# Reading a Minibinder Interface on a Transposase/IS Protein

The target is a transposase/IS protein from Eubacteriales, possibly just one domain of it.

Target sequence: MEWIERMYNLIFLGPSGVGKTHLAVSLVYKAVELGYKVSFTSMDNLMHVLKTQEISRKSKGKINRILSSNLIIIDELGYLPITRDEANLLFQLISALHEQASLIITSNKGFEDWVELLGDPALTTAVLDRNILQM

Starting binder: SKREKELRSFLTKSDALQARQVKQHTAAVEAGDDKEAIKVFDEAAKTAREMFRAIAELSAVLRAQ

Co-folded model of the target and the binder:
Amino acid sequence: MEWIERMYNLIFLGPSGVGKTHLAVSLVYKAVELGYKVSFTSMDNLMHVLKTQEISRKSKGKINRILSSNLIIIDELGYLPITRDEANLLFQLISALHEQASLIITSNKGFEDWVELLGDPALTTAVLDRNILQM
Amino acid sequence: SKREKELRSFLTKSDALQARQVKQHTAAVEAGDDKEAIKVFDEAAKTAREMFRAIAELSAVLRAQ
């Protein structure tokens, strides 16, 4: 589990049915057993919480819990592309987690869909530079 | 281009490898073999990082065409 201490960011890709969510859930249990603070959420729920944090104490509380975590797991469930406004919200969260936590994203999209997504330089710069730099 | 074909081949093979690694991880967890589960997860994480680097490079190669 040294990659959590190194604050690596990981994205697991591939079609549904191969058990990536099951791998992520198993990791949550193991990380909690080892004493790490873990947050697990879907991308849709995360976007809702980020969009409502200024008007909902419940949403603000959920964001604060994420910001205090050692490991954050986002189960994307295959909803891409995100809007530019949503990418900005995600970037703000990733920046706030910089050097404090590890981020794991699971996606049911294949690598071809991600090649197309990374063709948008604004999204690539905002979301993926941290993943490349921590390699 | 030759590089595009190399990256697509690597990604196809790596996707299959990751699918096997996920199944191996599930089997290790069900058997209660924590040492094997950690080992297989570390291998899957390495594969995921290599795949993402290849995806980023393939995207850049395609933009240059």
């Amino acid at each position: 589990m040294e990659w959590i201490e190194r604050m690596y960011n990981l994205i697991f890709l591939g079609p549904s049915g191969v058990g990536k969510t099951h791998l992520a859930v198993s990791l949550v249990y193991k990380a909690v057993e080892l004493g790490y603070k873990v947050s697990f959420t879907s991308m849709d729920n995360l976007m809702h919480v980020l969009k409502t944090q200024e008007i909902s104490r419940k949403s603000k509380g959920k964001i604060n819990r994420i910001l205090s975590s050692n490991l954050i797991i986002i189960d994307e469930l295959g909803y891409l592309p995100i809007t530019r406004d949503e990418a900005n919200l995600l970037f703000q969260l990733i920046s706030a987690l910089h050097e404090q936590a590890s981020l794991i994203i699971t996606s049911n999209k294949g690598f071809e869909d991600w090649v197309e997504l990374l063709g948008d330089p604004a999204l690539t710069t905002a979301v993926l530079d941290r993943n490349i730099l921590q390699m | 281009s030759k590089r595009e074909k190399e990256l697509r081949s690597f990604l196809t093979k790596s996707d299959a490898l990751q699918a096997r690694q996920v199944k191996q991880h599930t089997a290790a967890v069900e058997a209660g073999d924590d040492k094997e589960a950690i080992k297989v997860f570390d291998e899957a994480a390495k594969t995921a990082r290599e795949m993402f680097r290849a995806i980023a490079e393939l995207s850049a190669v395609l933009r240059a065409q």

The starting design is a 65-residue minibinder that meets the target with two helices. On its first helix, L11 rests on target F111, while V22, H25 and T26 lie along target G19, L23 and H22. The second helix sets F41 among target W3, L10, F12, L23 and L27, and F52 against target I11 and W114.

All structures and binding outcomes here come from computation, with nothing measured. Each step mutates the incumbent, the best design so far, and is compared with it.

## 1. Position 11

Problem: Binder L11, on the first helix, packs against target F111. What does L to M at position 11 do?

Solution: The variant is predicted to bind more weakly, and it has no reliable pose. Methionine is still hydrophobic, so leucine's branched shape may be what suits the ring.

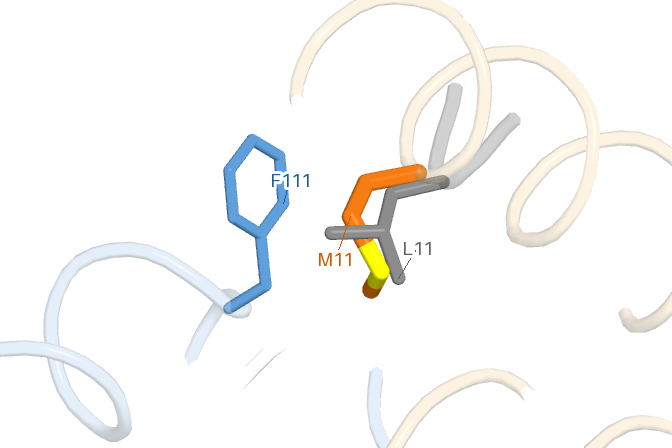
L to M at position 11 beside target F111, with the old side chain gray, the new one orange and the target blue. Throughout, dashed lines are the polar contacts of just the one model drawn; some don't hold up in repeat predictions, and the text doesn't count them.

## 2. Positions 48 and 59

Problem: On the second helix, A48 touches target F12, while S59 packs on target L118 and hydrogen-bonds to the backbone of V115 and G119. How do A to T at position 48 and S to E at position 59 fare?

Solution: They bring a predicted loss. The binder sits differently, with T48 on target T21 and V25, and E59 on target V32. Losing serine's backbone bonds may unseat it, though neither mutation is tested alone.

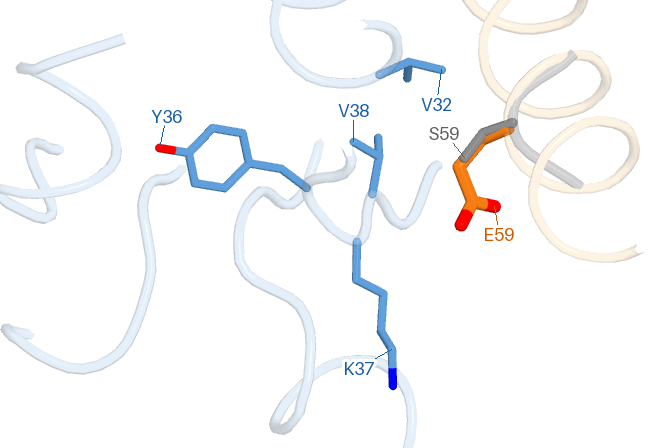
S to E at position 59 near target V32, Y36, K37 and V38, with the old binder laid onto the new pose.

## 3. Position 45

Problem: Binder A45 lies against L10 on a target strand. What follows from A to E at position 45?

Solution: The mutation is predicted to be damaging, and the pose becomes uncertain. A long, charged side chain probably fits badly against this hydrophobic surface.

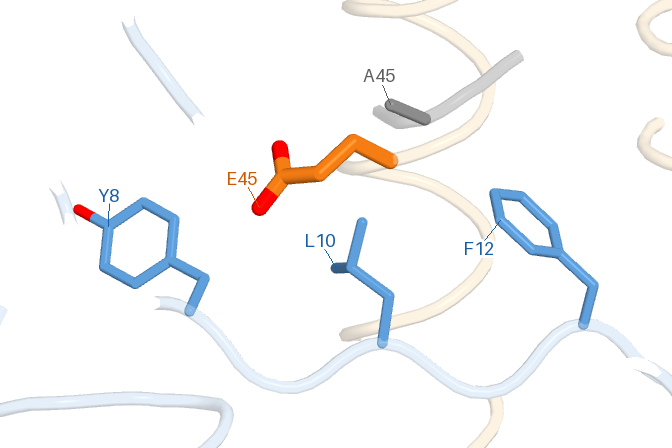
A to E at position 45, with target Y8, L10 and F12.

## 4. Positions 11 and 49

Problem: Binder L11 touches target F111, and binder R49 packs on target Y8, L10 and M135, hydrogen-bonding to the M135 backbone. What about L to N at position 11 with R to Y at position 49?

Solution: This is a poorer predicted binder, with no dependable pose. Asparagine offers less hydrophobic surface and tyrosine lacks arginine's flexible reach, so either could be responsible.

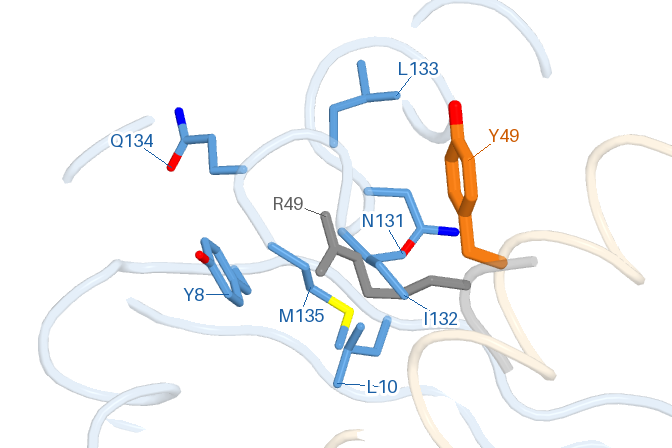
R to Y at position 49, with target Y8, L10 and N131 through M135.

## 5. Positions 26 and 48

Problem: Binder T26 meets target H22, and binder A48 meets target F12. What comes of T to I at position 26 and A to F at position 48?

Solution: The predicted loss is large, and the model cannot place the binder with confidence. A ring at 48 may crowd the target strand, but its effect cannot be separated from the isoleucine's.

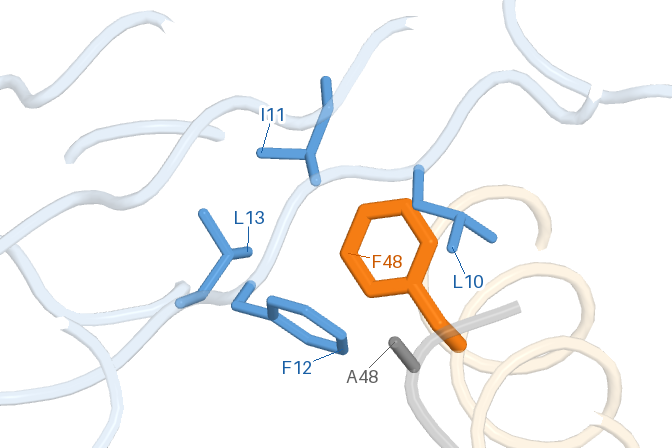
A to F at position 48, with target L10, I11, F12 and L13.

## 6. Positions 22 and 48

Problem: Binder V22 sits against target loop residue G19, and binder A48 against target F12. How do V to F at position 22 and A to I at position 48 compare?

Solution: The pair is predicted to bind far more weakly. No trustworthy pose emerges, perhaps because both mutations add bulk where the proteins already lie close.

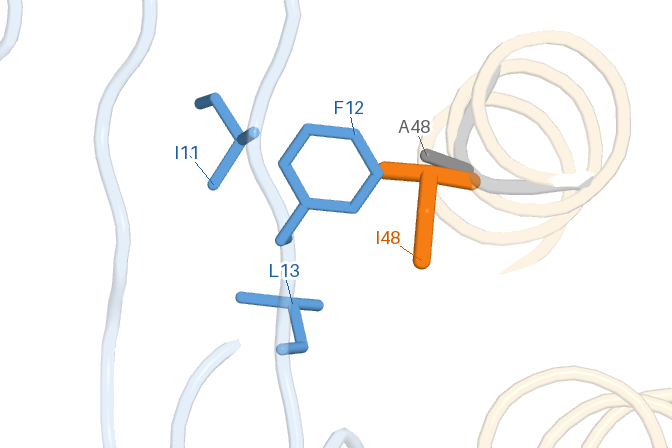
A to I at position 48 near target I11, F12 and L13, with the variant laid onto the earlier pose.

## 7. Positions 18 and 62

Problem: Binder Q18 grazes target F12, L13 and K20, and binder L62 brushes target V115. What happens with Q to D at position 18 and L to V at position 62?

Solution: Together they are predicted to be deleterious, leaving the pose unresolved. Both side chains get shorter, but such faint starting contacts do not explain the result.

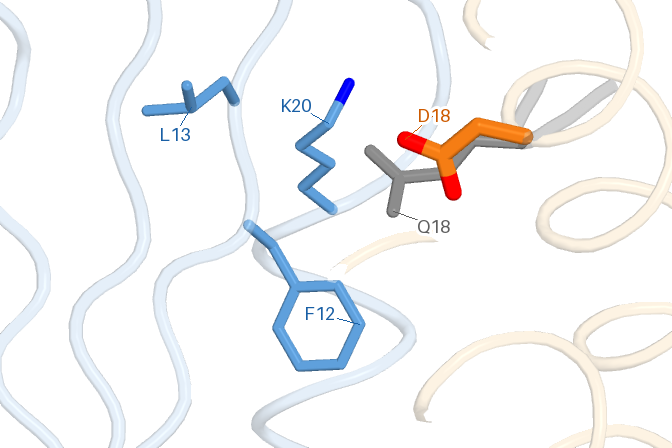
Q to D at position 18 near target F12, L13 and K20, with the variant laid onto the earlier pose.

## 8. Position 25

Problem: Binder H25, on the first helix, packs against target L23. What is the effect of H to L at position 25?

Solution: The variant is predicted to bind more tightly and becomes the incumbent. L25 keeps the contact, probably as a better hydrophobic match than polar histidine. Binder Q18 gains a hydrogen bond to the target I11 backbone, and binder V22 picks up target F12 and K20, while binder F41 and A45 give up some packing.

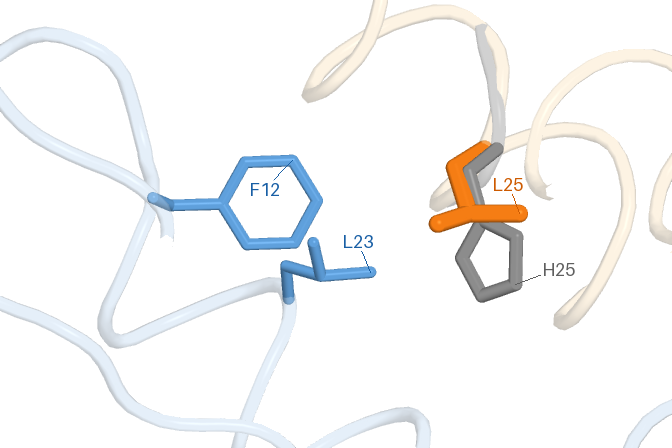
H to L at position 25 near target F12 and L23, with the old binder laid onto the new pose.

## 9. Position 63

Problem: Near the binder's C-terminus, R63 hydrogen-bonds to the target G119 backbone. What does R to L at position 63 do?

Solution: It is predicted to be neutral, so the incumbent stays. Leucine packs against G119 instead, suggesting that this peripheral bond is replaceable.

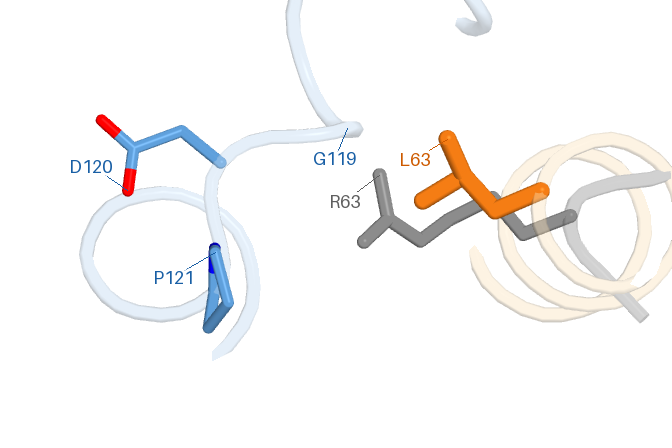
R to L at position 63, with target G119, D120 and P121.

## 10. Position 29

Problem: Binder V29 rests on target S26, L27 and K30. How does V to L at position 29 fare?

Solution: The mutation is predicted to be tolerated but is not kept. L29 touches target W3 and L27, while binder E30 loses its hydrogen bond to target S26. The changes may simply cancel.

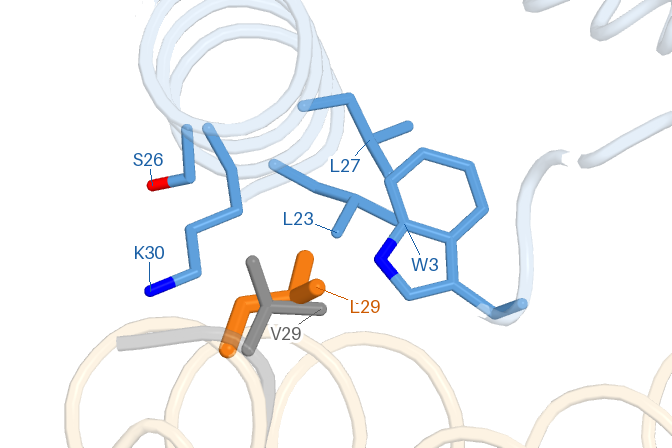
V to L at position 29, with target W3, L23, S26, L27 and K30.

## 11. Position 12

Problem: Binder T12 only skims target F111. What comes of T to W at position 12?

Solution: Predicted binding is about the same, and the incumbent stands. Tryptophan packs on F111, but binder D15 loses that ring and binder R49 loses target L133, possibly offsetting the new contact.

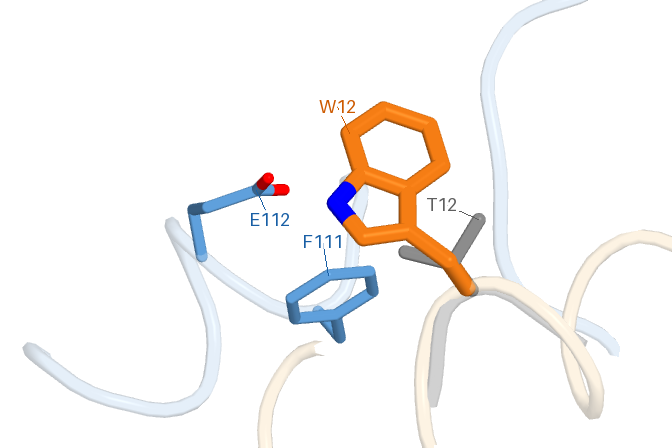
T to W at position 12, with target F111 and E112.

## 12. Positions 41 and 45

Problem: Binder F41 now contacts target W3, Y8, L10, L27 and I104, while binder A45 grazes L10. What about F to M at position 41 and A to S at position 45?

Solution: The pair gives a predicted gain and is carried forward. M41 keeps target W3, Y8 and L10, and S45 lightly touches target N9, L10, L133 and M135. Binder T26 and A44 lose packing. Flexible methionine may fit more comfortably, but the contacts do not explain the gain or say which mutation earns it.

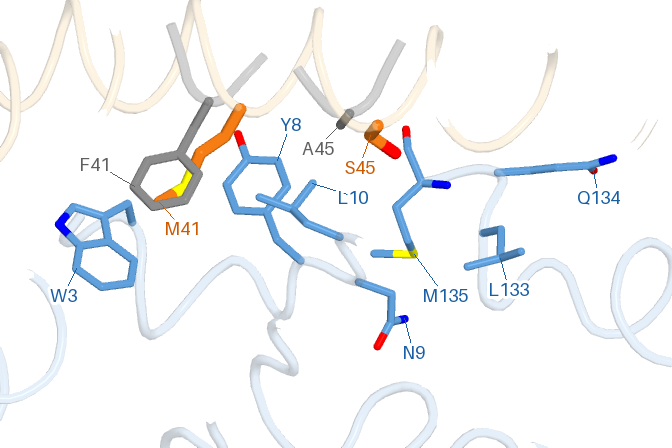
F to M at position 41 and A to S at position 45, with target W3, Y8, N9, L10 and L133 through M135.

## 13. Position 32

Problem: G32, in the loop between the binder's helices, has no lasting target contact. What follows from G to D at position 32?

Solution: The predicted effect is neutral, and glycine stays. D32 forms a salt bridge with target K30, and contacts shift along the second helix. A bridge at the rim may add little because water competes for both charges.

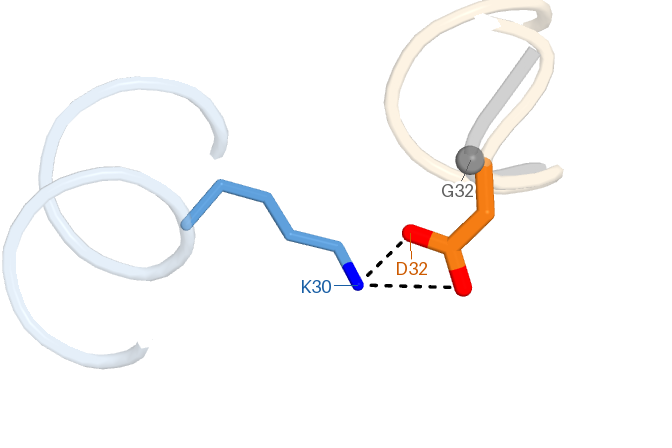
G to D at position 32, with target K30.

## 14. Positions 19 and 21

Problem: Binder A19 packs on target V18, and binder Q21 brushes target F12. How do A to I at position 19 and Q to L at position 21 fare?

Solution: The result is a poorer predicted binder. Both new residues keep the same partners, but binder Q18 loses its bond to the target I11 backbone. Added bulk may nudge the helix out of position.

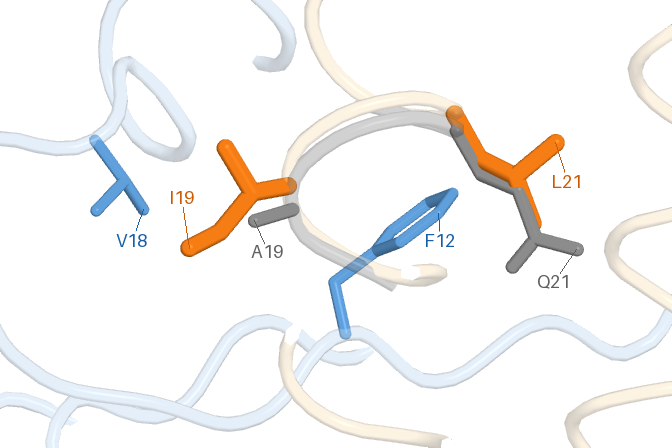
A to I at position 19 and Q to L at position 21, with target F12 and V18.

## 15. Positions 11 and 49

Problem: Binder L11 lies on target F111, and binder R49 now lies on target L133 and Q134. What happens with L to Q at position 11 and R to K at position 49?

Solution: The pair is predicted to be very damaging. Q11 still touches F111, but binder D15 no longer does, and K49 moves to target M135. A polar amide is probably a poor partner for the ring, though lysine may share the blame.

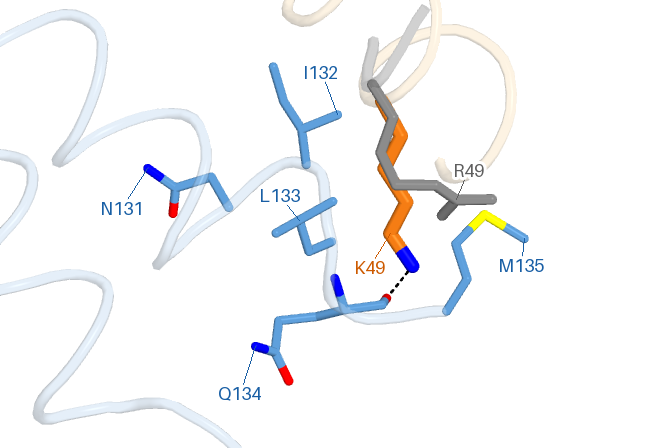
R to K at position 49, with target N131 through M135.

## 16. Positions 18 and 22

Problem: Binder Q18 packs on target F12 and hydrogen-bonds to the I11 and L13 backbone. Binder V22 fits among target F12, G19, K20 and L23. What do Q to E at position 18 and V to F at position 22 do?

Solution: They bring a large predicted loss. E18 keeps the bond to L13 but not to I11, and F22 loses F12. Glutamate cannot donate a hydrogen bond as glutamine does, and the ring may be too big, since nearby binder A19 and V29 also lose packing.

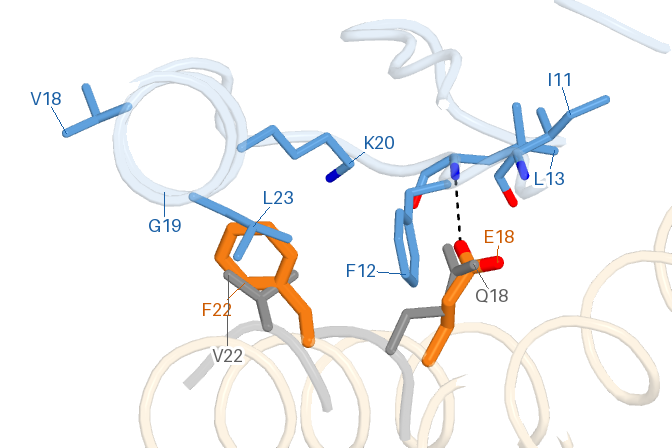
Q to E at position 18 and V to F at position 22, with target I11 through L13, V18 through K20, and L23.

## 17. Positions 18 and 52

Problem: Binder Q18 bonds to the target strand, and binder F52 nestles among target I11, L13, W114, L118 and L133. What about Q to K at position 18 and F to Y at position 52?

Solution: The variant is predicted to bind much more weakly and lacks a reliable pose. Lysine cannot both donate and accept hydrogen bonds, and tyrosine brings a hydroxyl to a hydrophobic pocket. Either could be costly.

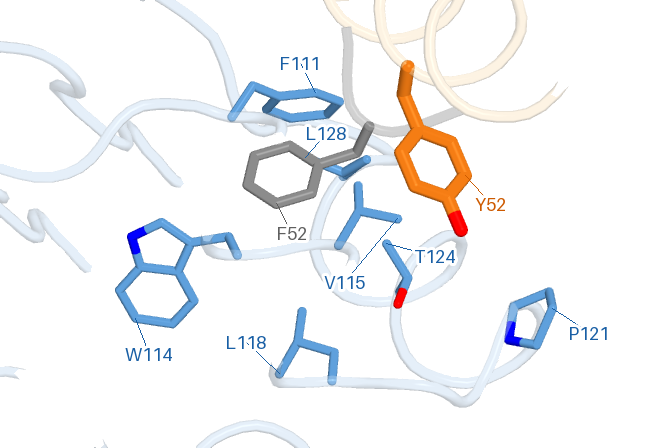
F to Y at position 52, with target F111, W114, V115, L118, P121, T124 and L128.

## 18. Positions 15 and 48

Problem: Binder D15 lies against target F111, and binder A48 now just grazes target I11. What comes of D to L at position 15 and A to T at position 48?

Solution: The pair is predicted to be beneficial and becomes the incumbent. L15 packs on target L13 and F111, replacing a charge on a hydrophobic surface. T48 packs on target I11 and hydrogen-bonds to its backbone. Both plausibly help, but neither is isolated. Threonine's different showing in step 2 may reflect its partner mutation or the earlier design.

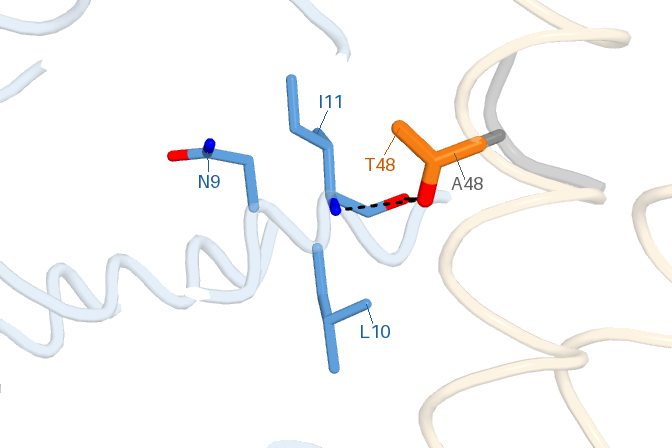
A to T at position 48, with target N9, L10 and I11.

## 19. Position 52

Problem: Binder F52, on the second helix, contacts target I11, L13, F91 and W114. How does F to P at position 52 fare?

Solution: It is a far poorer predicted binder. P52 makes no steady target contact, so it probably leaves the pocket empty and may also kink the helix.

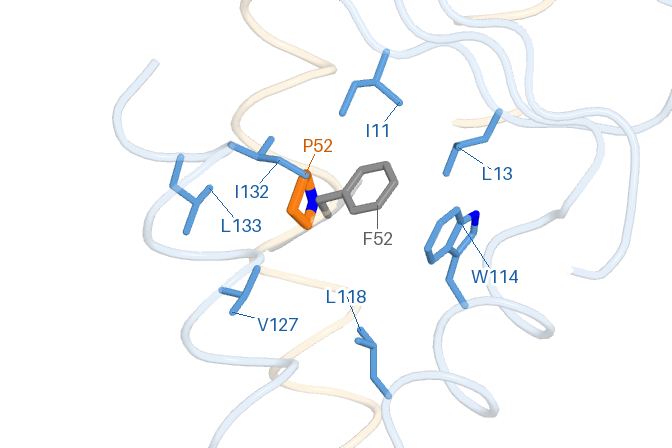
F to P at position 52, with target I11, L13, W114, L118, V127, I132 and L133.

## The final design

The best design comes from step 18 and carries L15, L25, M41, S45 and T48. It is a far better predicted binder than the start, with a confidently modelled interface.

Final sequence: SKREKELRSFLTKSLALQARQVKQLTAAVEAGDDKEAIKVMDEASKTTREMFRAIAELSAVLRAQ

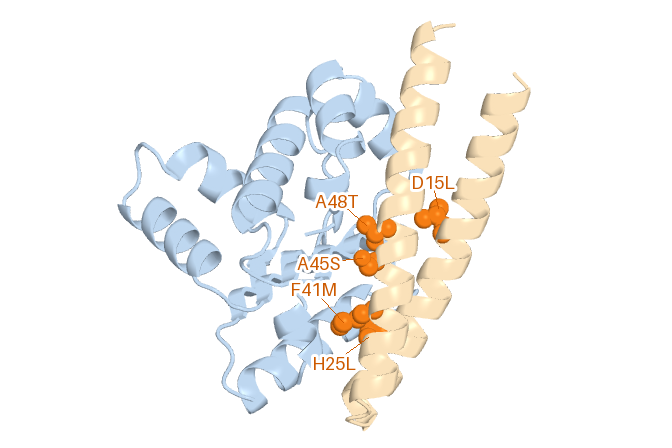
The final complex, with the target pale blue, the binder pale orange and the mutated side chains as orange spheres.

## What this target wants

The predictions favor hydrophobic side chains of the right shape: leucines at binder positions 11 and 15 against target F111, leucine at 25 against target L23, and phenylalanine at 52 in the pocket by target W114. Methionine at 41 suits target W3, Y8 and L10, at least alongside serine at 45.

They also favor neutral polar residues that reach the target backbone. Binder Q18 and T48 bond to the strand around target I11, and binder S59 to the stretch from target V115 to G119. The long arginine at binder position 49 also seems worth keeping.

The modelled losses argue against charges at binder positions 18, 45 and 59, against extra bulk at 19 and 22, against large hydrophobic residues at 48, and against replacing L11 or F52. Much of that evidence comes from paired mutations, so individual blame is uncertain. At the margins, the mutations tried at binder positions 12, 29, 32 and 63 make new contacts with no predicted gain.